# Reading a minibinder interface on a DUF4911 protein, substitution by substitution

The surface this binder covers is the edge and face of a β-sheet, along with the nearby N-terminal stretch, on a DUF4911 domain-containing protein from the Bacteroidota/Chlorobiota group. It mixes aromatic and aliphatic side chains with acidic ones.

Target sequence: MTDQPEYEYSPLTRTLTEGGRSIEVYIFREKGAKTWFLEVVDDHDHSSVWEESFTSDAQALGMVQRIIREEGFVAFLGPGPDDEEEVTK

Starting binder, an 86-residue minibinder: SNIVRIPRKELKKNSERLVYEAYKKGFIDEKTAEDTYELISKGKYIPALIYLFSKLSDKEAKEVLKYVPKEIARKLERLFVDGPFR

The predicted pose of the binder on its target:
């Protein structure tokens, strides 16, 4: 039975680093799909998930690089412990 | 760009709750629940949620979303009910 999903990650999936901070860029899809999904996770475990899919893995990576160029690496960095939405206490 | 931001600890906790509630309500079978929990155990929360919501009708999805905090439910609804993962 093969109704279980099989996901694959693009070989463009990678870690980007700047100024001692890092983000992991996950570019993935269900096997057989034509388009790619994009998730970026910073080194404080905050996830940024795009509400769109990409026709190629290169375009997904390009979106991340464009945001870094236009808004800065900080665009993907979540708050530190004192800035985090940890109103959870 | 349209980006949803959420701490991964919230993704983990709420994906676990959603799978449990969906199974308890009979919206998914045991195999679906097991497969989804396996993805969660590997830290693959977005793939897990894509899979879970692919097995739920719109009504079922909105019903289980009542079991997570409203702020989280809105974010998950944007991605997995009203968004491209649907």
């Amino acid at each position: 039975m093969t109704d279980q999903p099989e996901y694959e990650y693009s070989p463009l999936t990678r870690t980007l680093t700047e100024g001692g901070r890092s983000i992991e860029v996950y570019i993935f899809r269900e096997k057989g799909a034509k388009t790619w999904f994009l998730e970026v996770v910073d080194d404080h475990d905050h996830s940024s998930v795009w509400e769109e899919s990409f026709t190629s893995d290169a375009q997904a990576l390009g979106m991340v690089q464009r945001i870094i160029r236009e808004e800065g690496f900080v665009a993907f960095l979540g708050p530190g412990p004192d800035d985090e939405e940890e109103v959870t206490k | 760009s349209n980006i949803v931001r959420i701490p991964r600890k919230e993704l983990k906790k709420n994906s676990e709750r959603l799978v449990y509630e969906a199974y308890k309500k009979g919206f998914i079978d045991e195999k679906t629940a097991e497969d989804t929990y396996e993805l969660i155990s590997k830290g693959k929360y977005i793939p897990a949620l894509i899979y879970l919501f692919s097995k739920l009708s719109d009504k079922e999805a909105k019903e289980v979303l009542k079991y997570v905090p409203k702020e989280i439910a809105r974010k998950l609804e944007r991605l997995f009910v009203d968004g491209p993962f649907r």

The binder's first strand pairs with the target's strand around Ser47 and Val49, while its helices reach toward the target's Gln4, Tyr7, Phe28 and Phe37. All structures and changes in binding here come from computation, not experiment. Each trial makes substitutions in the reference, the best binder so far, and is compared with it.

## Trial 1: V4A+Y51E

Q: Binder Val4 rests against target Glu51, and binder Tyr51 against target Gln4 and Pro5. Does V4A+Y51E raise, lower or preserve predicted binding?

A: It lowers it. Ala4 keeps the backbone hydrogen bond to target Val49 but loses the side-chain contact, and the binder's new Glu51 only grazes target Pro5. Lost packing at either position could be responsible.

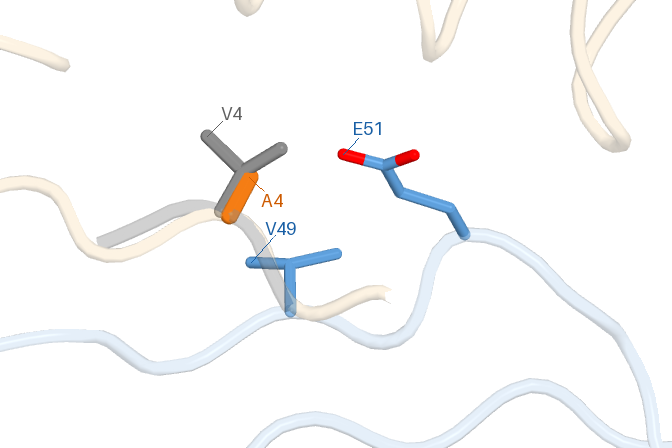
V4A near target Val49 and Glu51, with the old side chain gray, the new one orange and target residues blue. In every panel, a dashed line is a polar contact in that particular model; the discussion ignores those that don't recur across predictions.

## Trial 2: I3L+P47T

Q: Binder Ile3 lies on target Ser48 and Trp50, while binder Pro47 contacts target Tyr7 and Phe28. Does I3L+P47T impair binding?

A: Yes, predicted binding is impaired. Leu3 keeps its partners and adds target Val49. Thr47 still meets target Tyr7 but loses both a backbone hydrogen bond to it and the Phe28 contact. Neither substitution can be singled out.

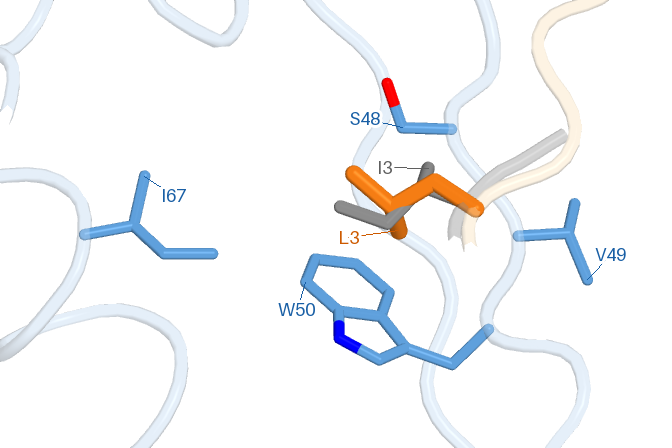
I3L among target Ser48, Val49, Trp50 and Ile67.

## Trial 3: K9L+E71F

Q: Binder Lys9 forms a salt bridge with target Glu84, and binder Glu71 has no lasting contact. Is K9L+E71F a better binder than the reference?

A: No, they are predicted to be on par. Neither new side chain engages the target steadily, so the salt bridge seems dispensable.

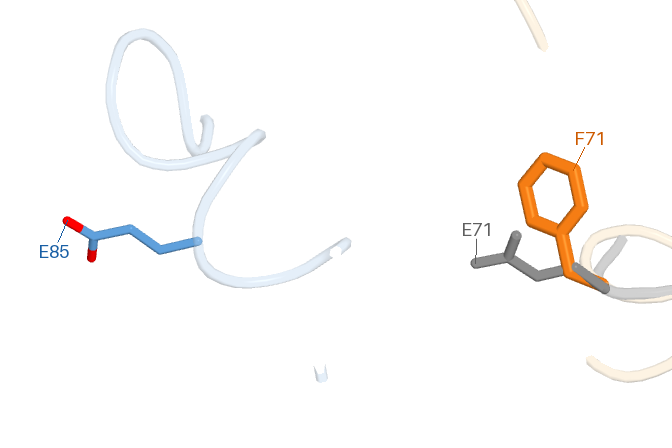
E71F with target Glu85.

## Trial 4: V4S+K9G

Q: Binder Val4 contacts target Glu51, and binder Lys9 pairs with target Glu84. How would you characterise the effect of V4S+K9G?

A: Unfavourable: predicted binding suffers. Ser4 trades packing for a hydrogen bond to target Glu51, and Gly9 makes no steady contact. Since the salt bridge seemed dispensable, likelier causes are losing valine, which suits strands, or putting flexible glycine in a helix.

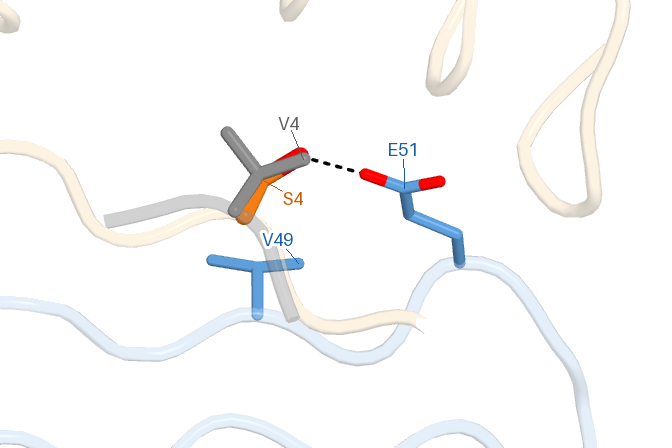
V4S beside target Val49 and Glu51.

## Trial 5: L39F+P47I

Q: Binder Leu39 skims target Pro5 and Tyr7, and binder Pro47 sits against target Tyr7 and Phe28. Is L39F+P47I stronger or weaker than the reference?

A: Stronger, by prediction, and it becomes the reference. Ile47 lies against both target rings, though without the backbone hydrogen bond, while Phe39 has no steady contact here. Isoleucine may suit this aromatic patch, but the contacts do not clearly explain the gain.

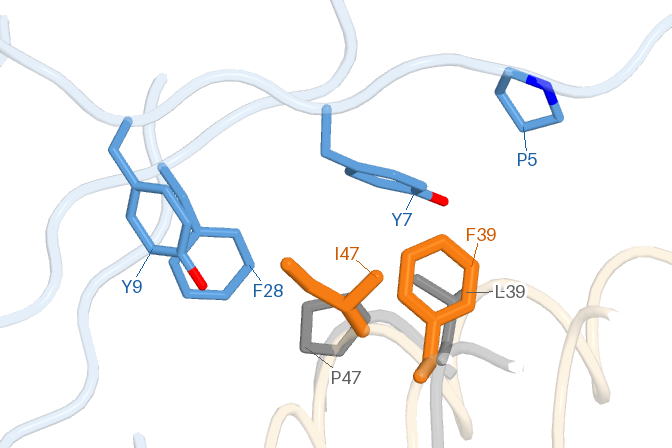
P47I and L39F near target Pro5, Tyr7, Tyr9 and Phe28.

## Trial 6: D35Y+Y51F

Q: Binder Asp35 hydrogen-bonds to target Gln4, and binder Tyr51 covers target Gln4 and Pro5. Does D35Y+Y51F raise, lower or preserve predicted binding?

A: It raises it, and both substitutions are carried forward. Tyr35 spreads over target Asp3 and Gln4, Phe51 stays on target Pro5, and binder Phe39 gains contact with target Gln4. The pair plausibly buries more of the N-terminal stretch while removing a negative charge near an acidic target.

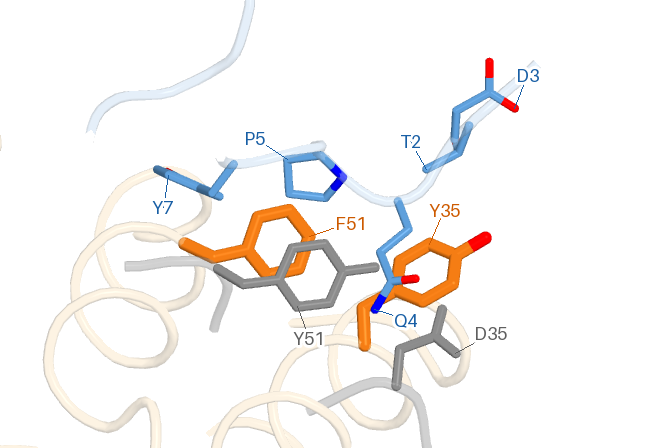
D35Y and Y51F along target Asp3, Gln4 and Pro5.

## Trial 7: I3V+R5K

Q: Binder Ile3 contacts target Ser48 and Trp50. Binder Arg5 lies along target His46 and hydrogen-bonds to Ser48 and the Ala75 backbone. Does I3V+R5K impair binding?

A: No, predicted binding is left intact. Val3 keeps the same partners. Lys5 gives up the His46 contact and Ser48 hydrogen bond but still reaches target Ala75, which may be enough. The reference stays.

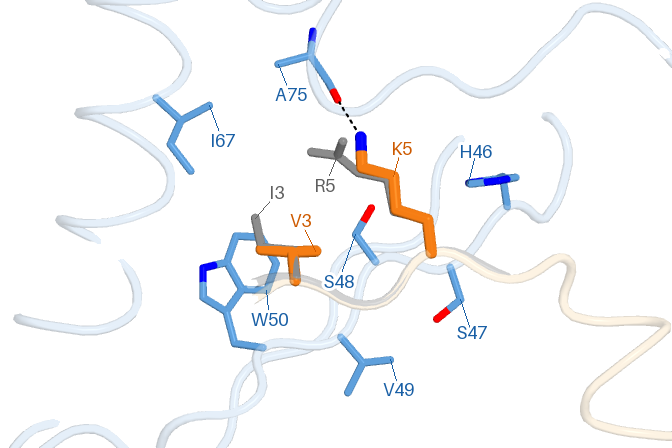
R5K and I3V around target His46, Ser48, Trp50 and Ala75.

## Trial 8: P7S+F39L

Q: Binder Pro7 brushes the target around His46, and binder Phe39 now rests on target Gln4, Pro5 and Tyr7. Does P7S+F39L outperform the reference?

A: No, the prediction puts them level. Ser7 remains peripheral and Leu39 makes no steady contact, suggesting that the ring at position 39 contributes little.

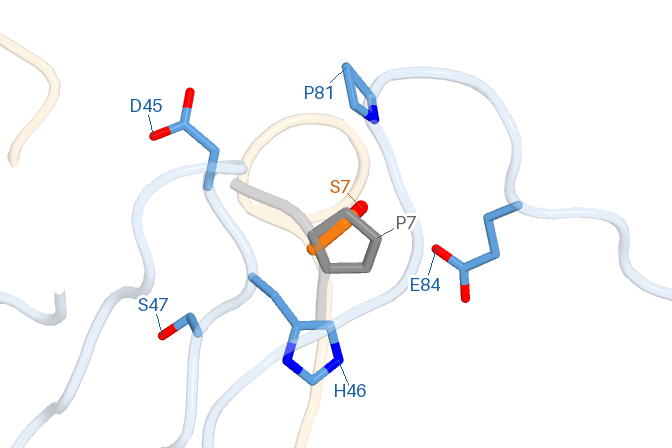
P7S near target Asp45, His46 and Ser47.

## Trial 9: E38H+E71K

Q: Binder Glu38 hydrogen-bonds to target Gln4, and binder Glu71 now touches target Thr88. What is the effect of E38H+E71K?

A: Neutral: predicted binding is essentially unaltered. Both contacts disappear, so they are probably minor. Trading acids for histidine and lysine brings no evident benefit here, despite the target's acidity.

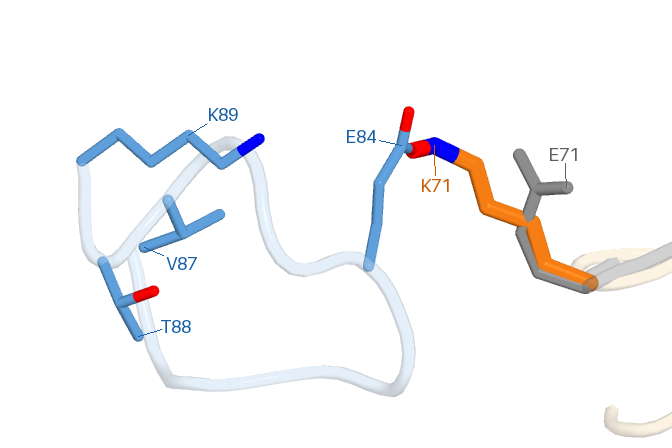
E71K near target Glu84, Val87, Thr88 and Lys89.

## Trial 10: S1M+I46V

Q: Binder Ser1 hydrogen-bonds to target Glu52 and touches Met63, while binder Ile46 presses on target Phe28 and Val49. Is S1M+I46V the stronger binder or the weaker?

A: The weaker, as modelled. Met1 and Val46 make only glancing contacts. Valine, one carbon shorter, probably underfills the hydrophobic patch, though the lost hydrogen bond may also matter.

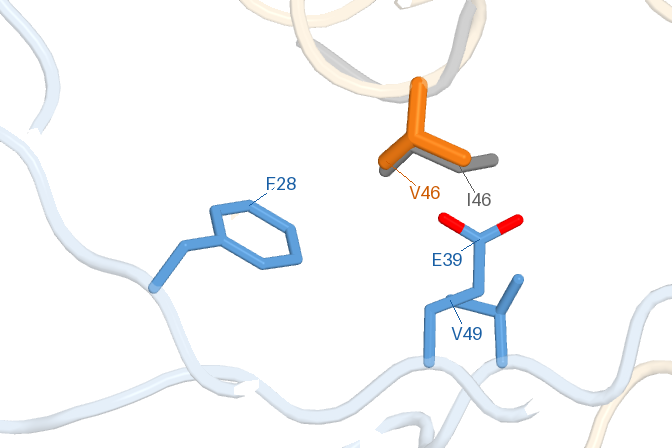
I46V facing target Phe28, Glu39 and Val49.

## Trial 11: E71V+L79K

Q: Binder Glu71 touches target Thr88, and binder Leu79 nestles against target Val49 and Glu51. Does E71V+L79K raise, lower or preserve predicted binding?

A: It lowers it sharply. Val71 has no steady contact, while Lys79 keeps leucine's partners and adds a hydrogen bond to the target's Trp50 backbone. Other substitutions at 71 were tolerated, so the likely cost is burying lysine's charge against target Val49.

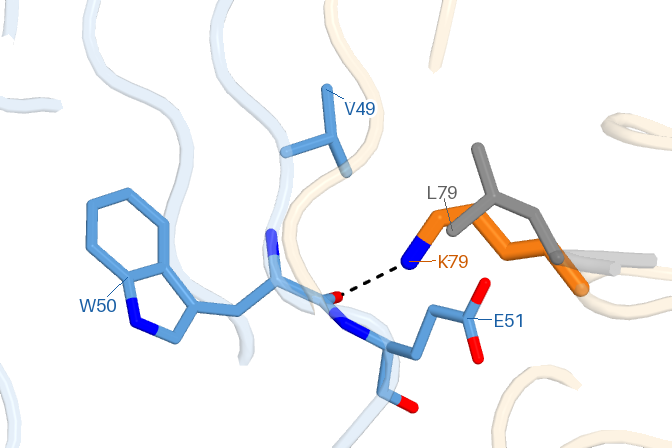
L79K beside target Val49, Trp50 and Glu51.

## Trial 12: R5K+G83P

Q: Binder Arg5 engages target His46, Ser48 and Ala75, whereas binder Gly83 has no lasting partner. Does R5K+G83P impair binding?

A: No, it improves predicted binding and becomes the reference. Lys5 retains those partners, minus the Ser48 hydrogen bond, and Pro83 just reaches target Glu51. R5K brought no gain alongside I3V, hinting that proline helps by stiffening the binder's loop, but it is never tested alone.

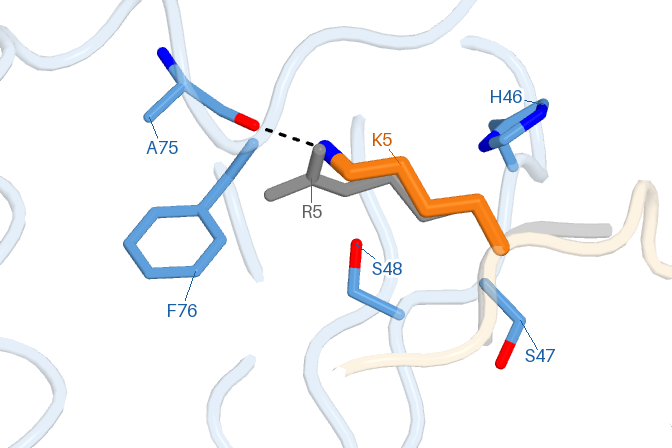
R5K with target His46, Ser48, Ala75 and Phe76.

## Trial 13: N2S+P7V

Q: Binder Asn2 pairs backbone to backbone with target Glu51, and binder Pro7 skims target Asp45 and His46. Is N2S+P7V better than the reference?

A: No, they are expected to bind about equally. Ser2 keeps the hydrogen bond, which needs no particular side chain, and Val7 stays at the margin.

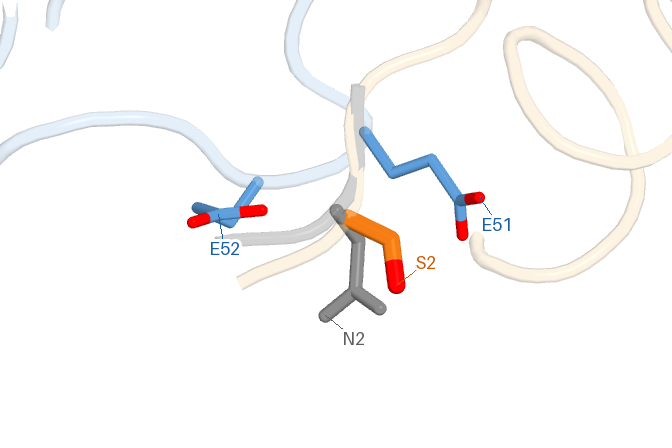
N2S beside target Glu51 and Glu52.

## Trial 14: K5L+L11I

Q: Binder Lys5 lies on target His46 and Ser48 and hydrogen-bonds to the Ala75 backbone. Binder Leu11 grazes target Glu39 and Ser47. How does K5L+L11I affect binding?

A: Unfavourably: predicted binding suffers. Of lysine's contacts, Leu5 keeps only target Ser48, and Ile11 remains marginal. Leucine lacks the hydrogen-bond donor that arginine and lysine offer Ala75, a plausible cause, although Ile11 could also disturb its helix.

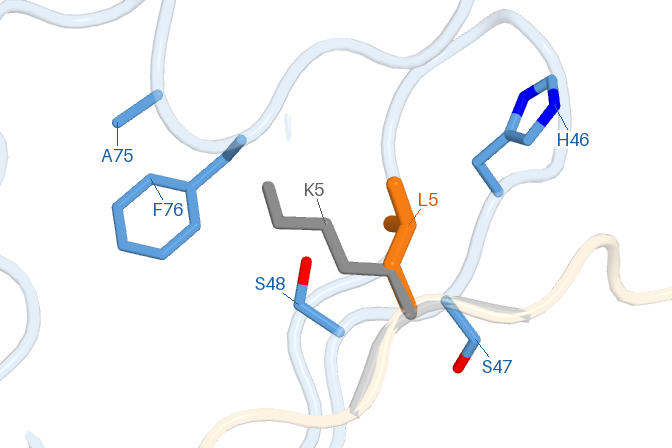
K5L with target His46, Ser48, Ala75 and Phe76.

## Trial 15: P7A+R8K

Q: Binder Pro7 skims target Asp45 and His46. Binder Arg8 rests on target Val41 and holds Asp45 through a salt bridge and a backbone hydrogen bond. Is P7A+R8K stronger or weaker?

A: Neither; it is predicted to bind equivalently. Ala7 stays peripheral. Lys8 loses the salt bridge but keeps the packing and backbone bond, which apparently suffice.

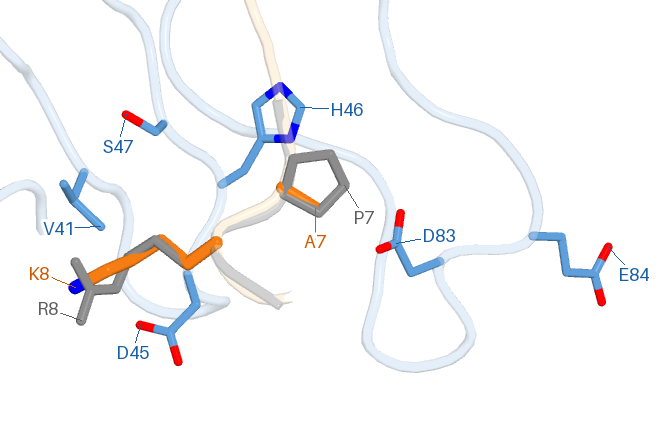
R8K and P7A near target Val41, Asp45 and His46.

## Trial 16: P7S+S57T

Q: Binder Pro7 lightly touches target Asp45 and His46, and binder Ser57 has no steady contact. Does P7S+S57T raise, lower or preserve predicted binding?

A: It preserves it. Ser7 only brushes the target and Thr57 stays clear. A few contacts appear elsewhere, without evident benefit.

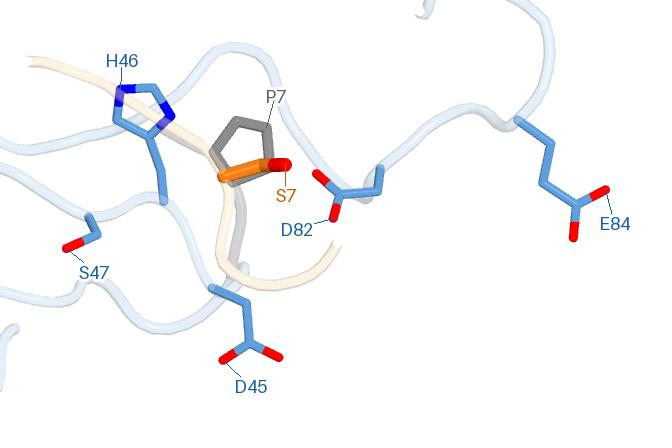
P7S next to target Asp45, His46 and Ser47.

## Trial 17: F39L+I47T

Q: Binder Phe39 contacts target Pro5 and Tyr7, and binder Ile47 contacts target Tyr7 and Phe28. Does F39L+I47T impair binding?

A: No, predicted binding holds. Leu39 disengages and Thr47 keeps only target Tyr7. This cautions against blaming threonine for trial 2 or crediting isoleucine for trial 5. Perhaps Tyr35, added since, compensates, but the contacts leave this unresolved.

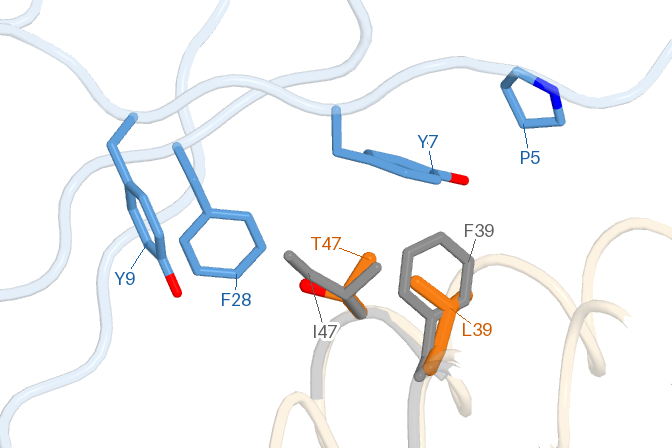
I47T and F39L near target Pro5, Tyr7, Tyr9 and Phe28.

## Trial 18: F39V+I50S

Q: Binder Phe39 rests on target Pro5 and Tyr7, and binder Ile50 on target Phe28 and Phe37. Is F39V+I50S better than the reference?

A: No, it is predicted to be a far poorer binder. Val39 loses contact, and Ser50 abandons both phenylalanines, merely grazing target Tyr7. Since losing the ring at 39 was tolerated before, the likelier cause is small, polar serine leaving the aromatic patch unfilled.

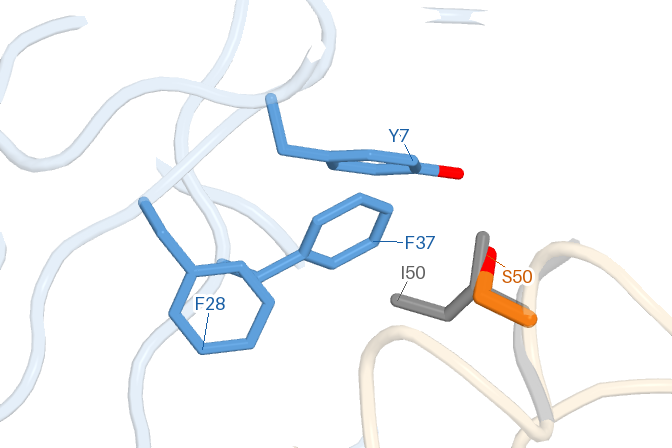
I50S facing target Tyr7, Phe28 and Phe37.

## What this target wants from a binder

The best design is the reference from trial 12, carrying R5K+D35Y+L39F+P47I+Y51F+G83P. Its modelled interface is confident, and it is predicted to bind far better than the starting binder.

Final sequence: SNIVKIPRKELKKNSERLVYEAYKKGFIDEKTAEYTYEFISKGKYIIALIFLFSKLSDKEAKEVLKYVPKEIARKLERLFVDPPFR

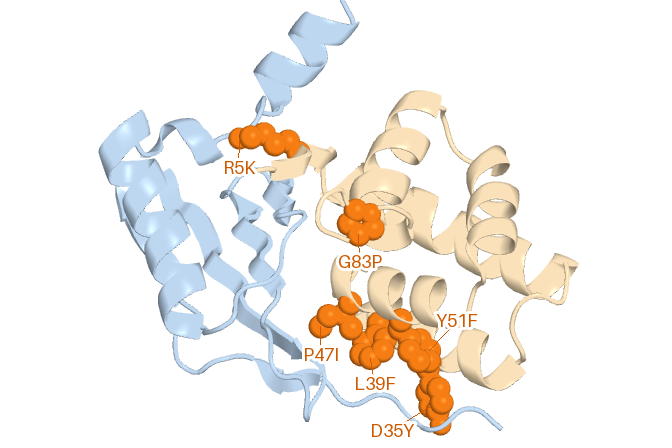
The final complex, with the target pale blue, the binder pale orange and side chains that differ from the start as orange spheres.

Substitutions always came in pairs, so individual preferences are inferred. The predictions favor a binder strand paired with the target's sheet edge through positions 2, 4, 6 and 8, with valine at 4 and lysine or arginine at 5 to reach target Ala75. They favor substantial hydrophobic side chains on the sheet face: binder Ile46 and Ile50 over target Phe28, Phe37 and Val49, and binder Leu79 against target Val49. Aromatic rings at binder positions 35 and 51 appear to suit the target's N-terminal stretch, and proline may help at 83.

Binder positions 7 and 71 look permissive, 39 and 47 allow some latitude in the later designs, and the salt bridges from 8 and 9 seem optional. The predictions argue against shrinking positions 4 and 46, removing the donor at 5 or placing an acid at 51, and most strongly against a small polar residue at 50 or a charge at 79.